Interviewer: The target is a cupin domain-containing protein from Spirochaetales.

Target sequence: MSMNYFFDKDIEAFDLSDKSKRKTIAHGKNLTTCHLYFEAGGIGEPHKHPQTQVTIVLSGRFEFTLNGDTVLLSSGDSVYIPGNAEHSLVCLEKGELIDVFTPEREDLI

Starting nanobody, numbered sequentially: QVQLVESGGGLVQVGGSLRLSCVVSGSVSFLGSIGWYRQAPGKRREMVADILGTLVTKYAGSVKGRFTISRDNAKKTSYLQMNNVKPEDTGVYYCRLDSFGDYWGQGTQVTVSS

Predicted structure:
């Protein structure tokens, strides 16, 4: 059985904190995509993983830190995160992100 | 475990200045929001100043223009610069970190005298 369509209405969010939640959306063996929702003050804790990641800002304003370098990101901005690079974020204004990982993040499925 | 330790409180004359410090230690990210609250005897604890990330500050109307909040992320420290203090600024000042939990310091007494 092959399932390539992922409908938002059928996906339950996973609460990361009282100020953040995640939906694992389209995914397969070679790629995982997540939709992240943040309230102002929400935090993405410093962490790293072997998968390469791209983060795309859909809305809001974020302070994003990659390997100790912090930049401001807003709607339309994106960041390329090499495998095993430490990264974190602070949500300054309520917003949403798309995270894409390759290869898959089985721990998020 | 997480500790927030305030310092710099004490006696200050009306119109004077005082600088408070809050040092955060332990297994916690120094991210998110850090702020200062105060409580006079018999009154509710009220927000004085707050800084989210490095850029977004908020102040109580009664202190705006007189107090300045800042943070030094390398030292995991927040500062509250209190200028032109008034008798109504007297109280215990508490540091608060909102970062995957709600953390409070033990407080430092500020007493404004004439």
């Amino acid at each position: 059985m092959s399932m390539n369509y992922f409908f938002d209405k059928d996906i339950e969010a996973f609460d990361l904190s009282d100020k953040s939640k995640r939906k694992t959306i389209a995914h397969g063996k070679n790629l995982t995509t997540c939709h992240l929702y943040f309230e102002a003050g929400g935090i993405g804790e410093p962490h790293k993983h072997p998968q390469t990641q791209v983060t795309i800002v859909l809305s809001g304003r974020f302070e994003f830190t990659l390997n100790g370098d912090t930049v401001l990101l807003s709607s339309g901005d994106s960041v390329y995160i090499p495998g095993n690079a430490e990264h974190s974020l602070v949500c300054l204004e309520k917003g949403e992100l798309i995270d894409v990982f390759t290869p898959e993040r089985e721990d998020l499925i | 475990q997480v500790q927030l330790v305030e310092s710099g409180g004490g006696l200050v004359q009306v119109g004077g200045s005082l600088r408070l410090s809050c040092v955060v230690s332990g297994s916690v990210s120094f991210l998110g929001s850090i702020g200062w609250y105060r409580q006079a005897p018999g009154k509710r604890r009220e927000m004085v100043a707050d800084i989210l990330g490095t850029l977004v500050t908020k102040y109580a109307g009664s202190v705006k223009g007189r107090f300045t909040i800042s943070r030094d992320n390398a030292k995991k420290t927040s500062y509250l610069q209190m200028n032109n203090v008034k008798p109504e600024d007297t109280g215990v000042y508490y540091c608060r970190l909102d970062s995957f939990g709600d953390y409070w310091g033990q407080g430092t007494q500020v007493t404004v005298s004439s």

Designer: Every structure and binding outcome here is computed rather than measured.

Interviewer: The first trial is S29K. The binder's Ser29, in CDR1, grazes the target's Glu45 and Pro46. What happens?

Designer: Predicted stability is essentially unchanged, so we keep serine. Lys29 makes no lasting contact, perhaps because its flexible chain swings into solvent.

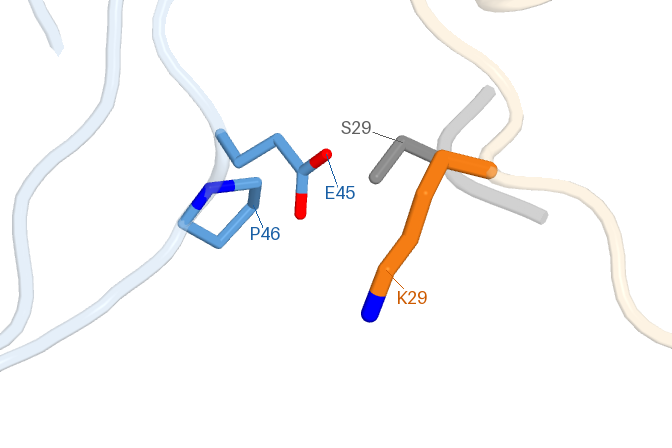
S29K beside the target's Glu45 and Pro46, with the old side chain gray, the new one orange and target residues blue. Only one of the repeated predictions is pictured each time, with dashes for its possible hydrogen bonds; some don't hold up in repeat predictions, and the text doesn't count them.

Interviewer: What about S99Y in CDR3? Ser99 only brushes the target's Ile43.

Designer: That is predicted to stabilize the complex, and it enters the working design. Tyr99 packs against Ile43 and hydrogen-bonds to the target's Glu45, so its ring and hydroxyl probably both help. Meanwhile, the binder's Ser29 settles against Pro46, and its Leu31 loses contact with the target's Val90.

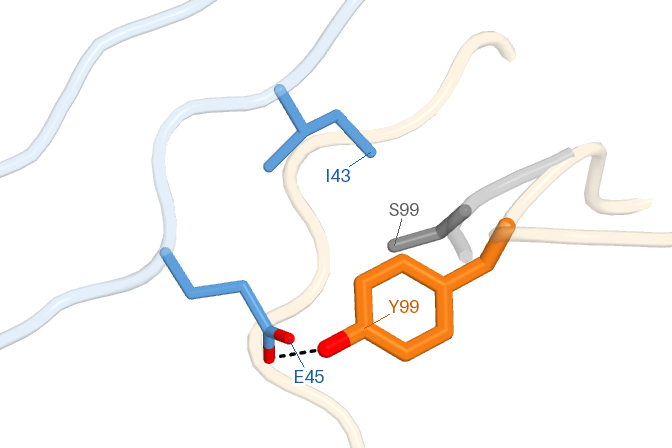
S99Y with the target's Ile43 and Glu45.

Interviewer: Next door, Phe100 rests on the target's Ser17, Ile43 and Glu45. How does F100D fare?

Designer: It is predicted to destabilize the complex. Asp100 merely skims the target's Ser17 and Asp18, although Tyr99 gains packing against Glu45. A small carboxylate probably cannot replace the ring, especially near acidic residues.

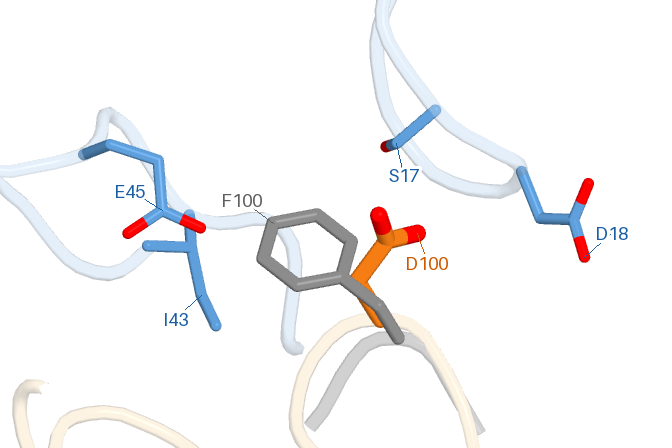
F100D with the target's Ser17, Asp18, Ile43 and Glu45.

Interviewer: Take L31S+Y99H. Leu31 lies against the target's Ile43 and Pro46, while Tyr99 engages Ile43 and Glu45.

Designer: Strong destabilization is predicted, with no reliable binding pose. Both changes may strip nonpolar cover from Ile43, but their effects cannot be separated.

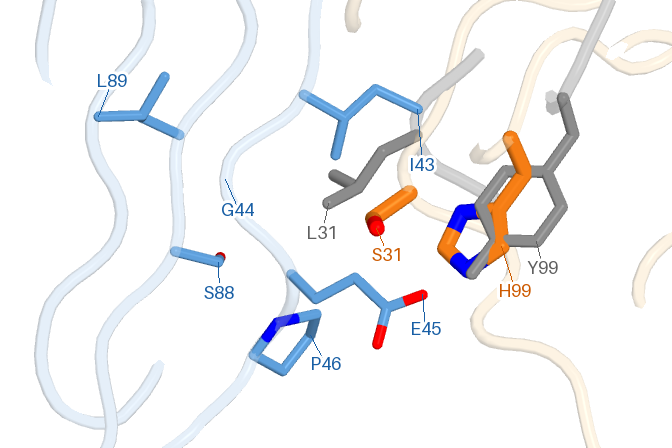
L31S+Y99H near the target's Ile43, Glu45 and Pro46.

Interviewer: And S33P, where the CDR1 serine has no stable target contact?

Designer: The predictions have it destabilizing the complex. Pro33 reaches the target's Gly41 and Ser29 gains a hydrogen bond to Glu45, but the binder's Thr54 loses its packing against the target's Glu63. Proline's constrained backbone may shift how the loops sit.

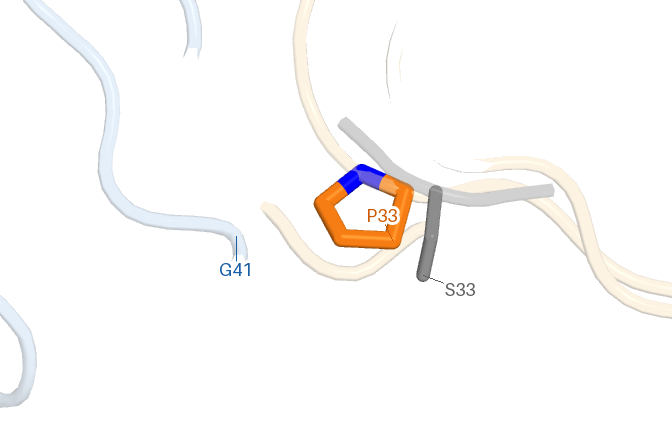
S33P with the target's Gly41.

Interviewer: In CDR2, Leu55 sits against the target's Leu72 and Leu92. What does L55I do?

Designer: It is predicted to stabilize the complex, so it joins Tyr99 in the working design. Ile55 touches the same two leucines, which leaves the gain unexplained by contacts. Its different branching might suit this nonpolar patch.

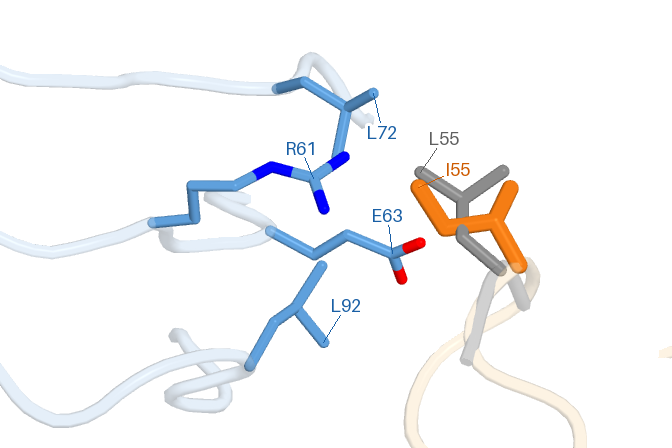
L55I among the target's Arg61, Glu63, Leu72 and Leu92.

Interviewer: With Ile55 present, how does F100D go? Phe100 still covers the target's Ser17, Ile43 and Glu45.

Designer: Again, the change is predicted to destabilize the complex. Asp100 now holds no consistent contact, supporting the idea that the ring's packing matters.

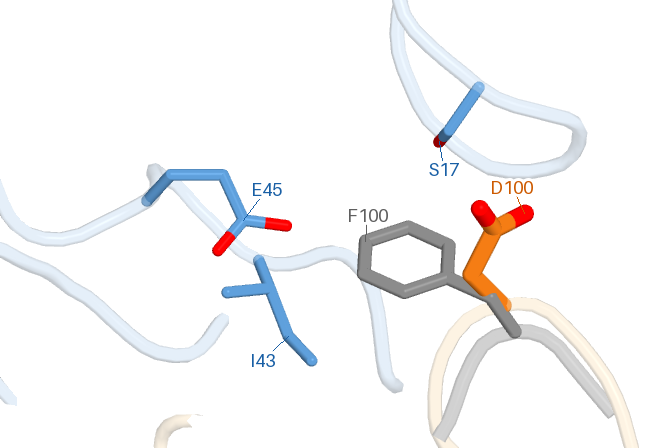
F100D with the target's Ser17, Ile43 and Glu45.

Interviewer: Consider L52I+T54L in CDR2. Leu52 contacts the target's Gly41 and Leu92. Thr54 packs against Glu63 and hydrogen-bonds to it, including through the backbone.

Designer: Together they are predicted to destabilize the complex severely, and no dependable pose emerges. Losing threonine's hydroxyl is a plausible cause, though this trial cannot assign blame.

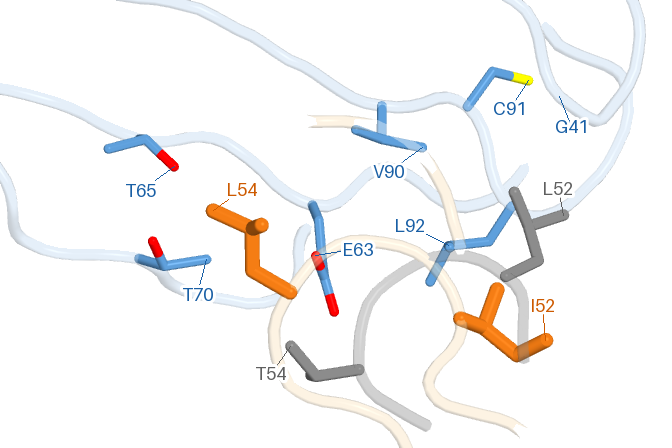
L52I+T54L near the target's Gly41, Glu63, Val90 and Leu92.

Interviewer: Ser29 currently leans on the target's Pro46. What comes of S29Y?

Designer: A large predicted destabilization, with the binder's placement uncertain. Lysine was tolerated in the starting design, so the trouble may be a rigid ring that cannot bend out of the way.

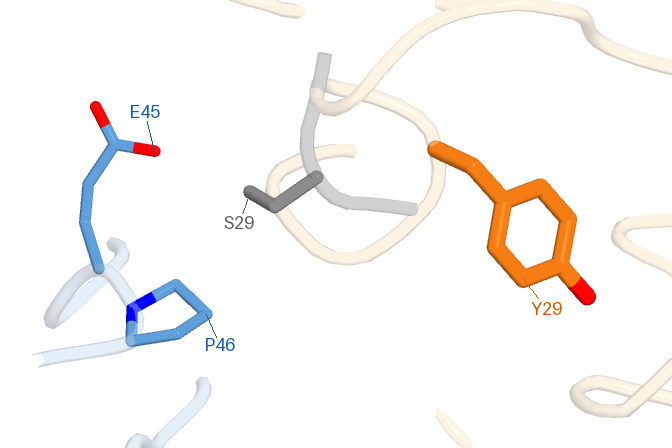
S29Y laid onto the earlier design's pose, beside the target's Glu45 and Pro46.

Interviewer: How about G32M+L52Y? The binder's Gly32 just reaches the target's Ile43, and Leu52 meets Gly41 and Leu92.

Designer: The pair is predicted to destabilize the complex greatly, leaving no convincing pose. Both add bulk close to the target, so either could cause crowding.

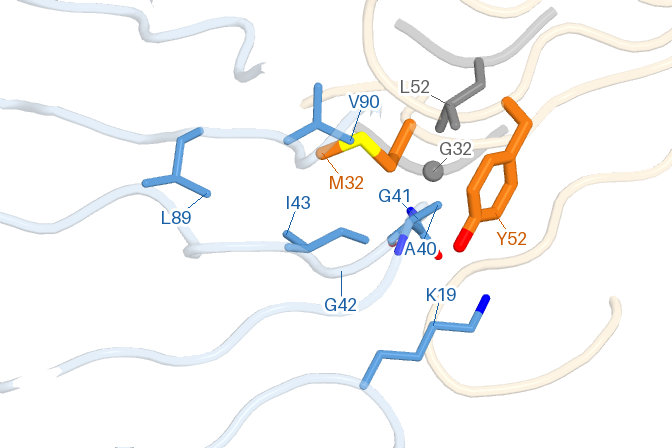
G32M+L52Y laid onto the earlier design's pose, near the target's Gly41, Ile43 and Val90.

Interviewer: Y99S restores serine where tyrosine packs against the target's Ile43 and bonds to Glu45. What follows?

Designer: The reversal is predicted to destabilize the complex. Ser99 hardly reaches Ile43, Ser29 leaves Pro46, and Leu31 regains Val90. This mirrors the earlier substitution and strengthens the case for tyrosine.

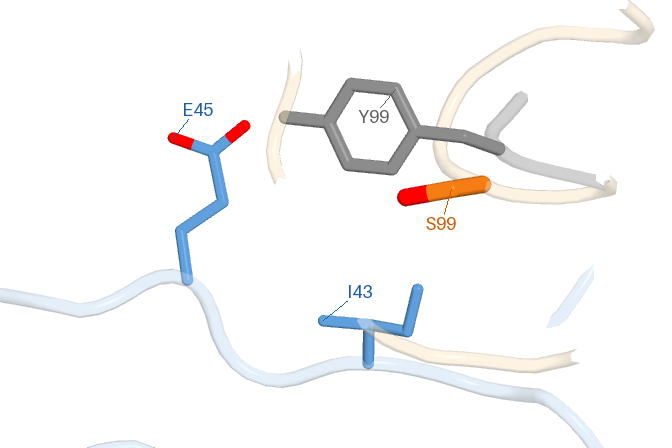
Y99S with the target's Ile43 and Glu45.

Interviewer: What does S33P do now that Ile55 is in place? Ser33 still has no regular partner on the target.

Designer: This time the predicted destabilization is large. Pro33 again meets the target's Gly41 and no other contact is lost, so the contacts don't explain it. Backbone strain remains a possibility.

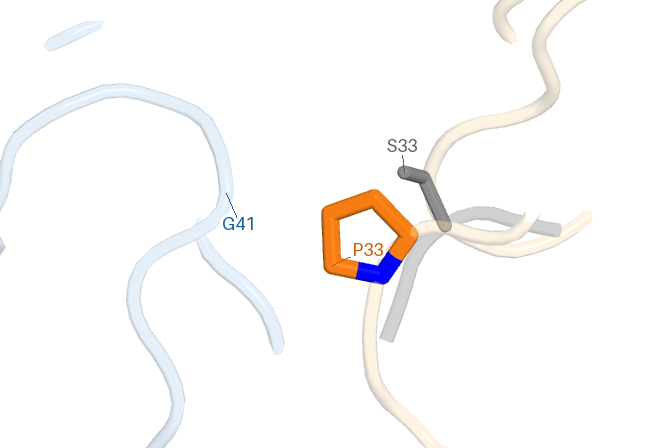
S33P beside the target's Gly41.

Interviewer: Then I55R, replacing the isoleucine that lies on the target's Leu72 and Leu92?

Designer: That is predicted to destabilize the complex sharply. Arg55 packs against the target's Glu93 and forms a salt bridge with it, but leaves both leucines and approaches the target's positively charged Arg61. The bridge apparently cannot offset the lost packing and the repulsion.

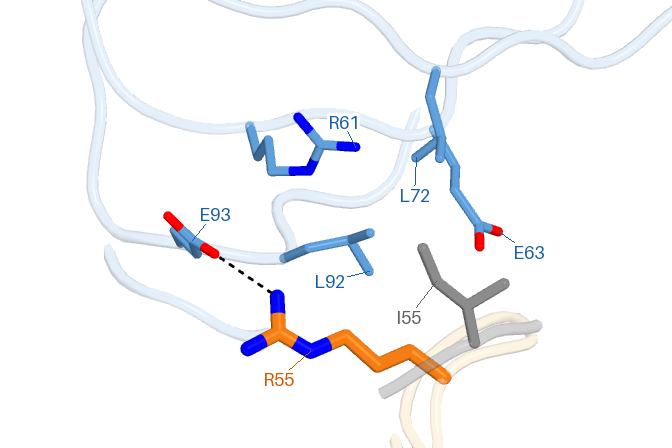
I55R among the target's Arg61, Leu72, Leu92 and Glu93.

Interviewer: What about T54L alone? Thr54 has its packing and hydrogen bonds with the target's Glu63.

Designer: By itself it is predicted to destabilize the complex heavily, with no trustworthy pose. Leucine is bulkier and offers the carboxylate no hydroxyl, which probably disrupts this polar anchor. That could account for the L52I+T54L result.

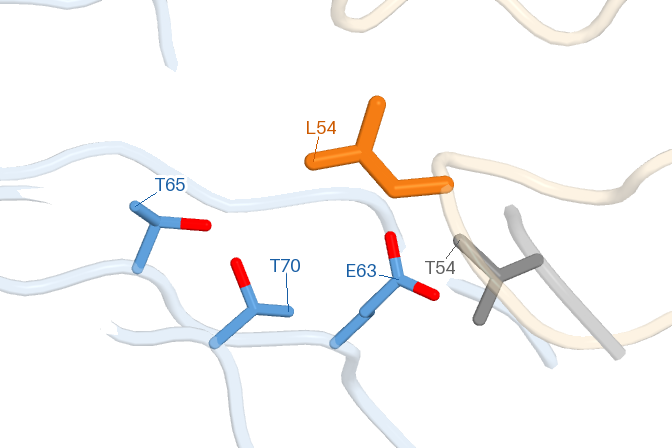
T54L with the target's Glu63, Thr65 and Thr70.

Interviewer: In CDR3, Asp98 forms a salt bridge with the target's Lys19. How does D98S turn out?

Designer: Destabilization of the complex is predicted. Ser98 makes only glancing contact with Lys19, and being shorter and uncharged, it probably forfeits a useful attraction.

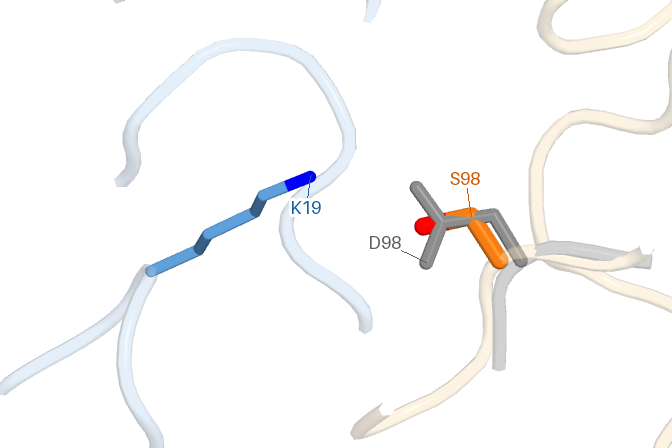
D98S with the target's Lys19.

Interviewer: Take S29I+G32E. Ser29 rests on the target's Pro46, and Gly32 grazes Ile43.

Designer: These are predicted to destabilize the complex markedly. Ile29 packs against Glu45 and Pro46, Glu32 against Ile43, and Leu31 against Val90. However, Tyr99 loses both its Ile43 packing and its Glu45 hydrogen bond, and Phe100 leaves Ser17. An enlarged CDR1 seems to displace CDR3, though neither change is isolated.

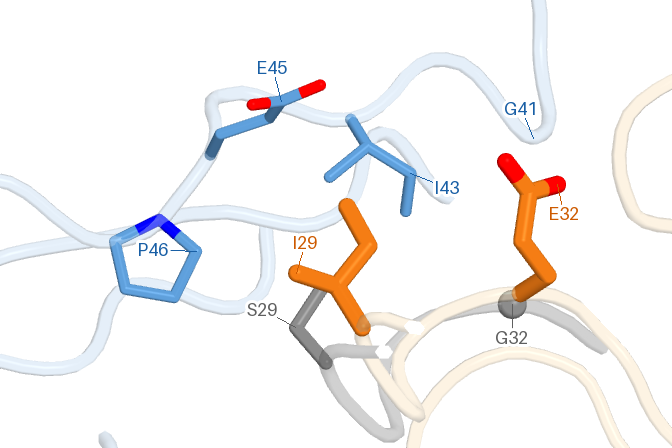
S29I+G32E with the target's Gly41, Ile43, Glu45 and Pro46.

Interviewer: And L52I+K58N in CDR2? Leu52 touches the target's Gly41 and Leu92, while Lys58 has no persistent target contact.

Designer: The combination is predicted to stabilize the complex, and both changes enter the working design. Ile52 keeps Leu92 but lets go of Gly41, Asn58 stays clear of the target, and Leu31 regains Val90. A subtle repacking may help, but neither change can take the credit alone.

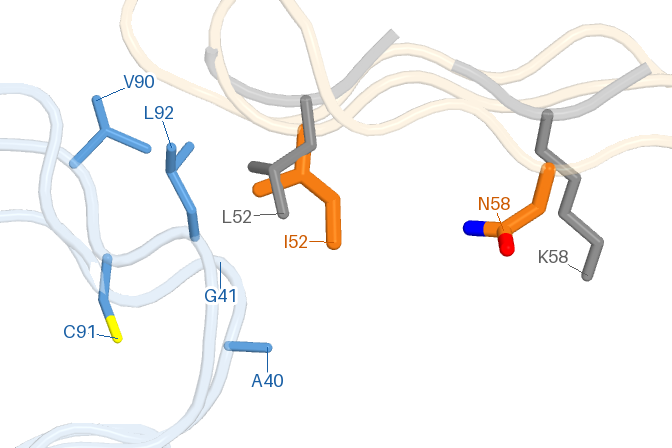
L52I+K58N with the target's Ala40, Gly41, Val90 and Leu92.

Interviewer: Which design comes out best overall?

Designer: The one carrying L52I+L55I+K58N+S99Y. It is predicted to form a much more stable complex than the starting nanobody, with moderate confidence in the modelled interface.

Its sequence is: QVQLVESGGGLVQVGGSLRLSCVVSGSVSFLGSIGWYRQAPGKRREMVADIIGTIVTNYAGSVKGRFTISRDNAKKTSYLQMNNVKPEDTGVYYCRLDYFGDYWGQGTQVTVSS

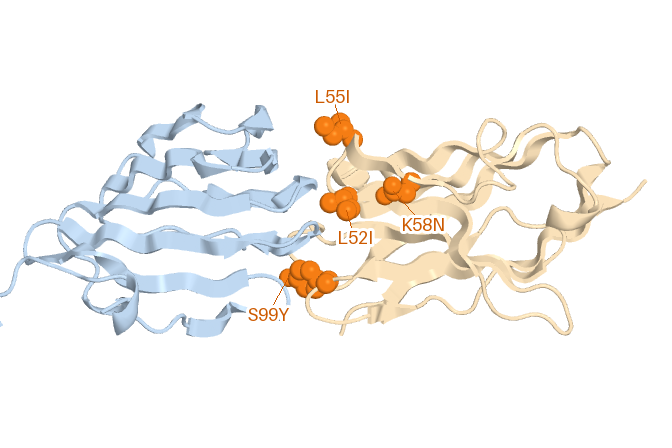
The whole final complex, with the target pale blue, the binder pale orange and side chains that differ from the start as orange spheres.

Interviewer: So what does this target want from a binder?

Designer: The predictions favor nonpolar cover over two patches. The binder's Leu31, Tyr99 and Phe100 gather around the target's Ile43, with Leu31 also reaching Pro46 and Val90. The binder's Ile52, Ile55 and Val56 share the target's Leu92, and Ile55 extends to Leu72. That suggests aromatic rings at 99 and 100 and branched aliphatic side chains at the others, although Val56 is never varied.

They also favor polar partners for the target's charges: threonine at binder position 54 for Glu63, aspartate at 98 for Lys19, and the hydrogen bonds of Tyr99 and Ser29 for Glu45.

They disfavor tyrosine at 29, proline at 33, leucine at 54, arginine at 55, serine at 98 or 99, and aspartate at 100. Glycine looks safest at 32, though its replacements appear only in pairs. Above all, the predictions favor new contacts that leave these anchors in place.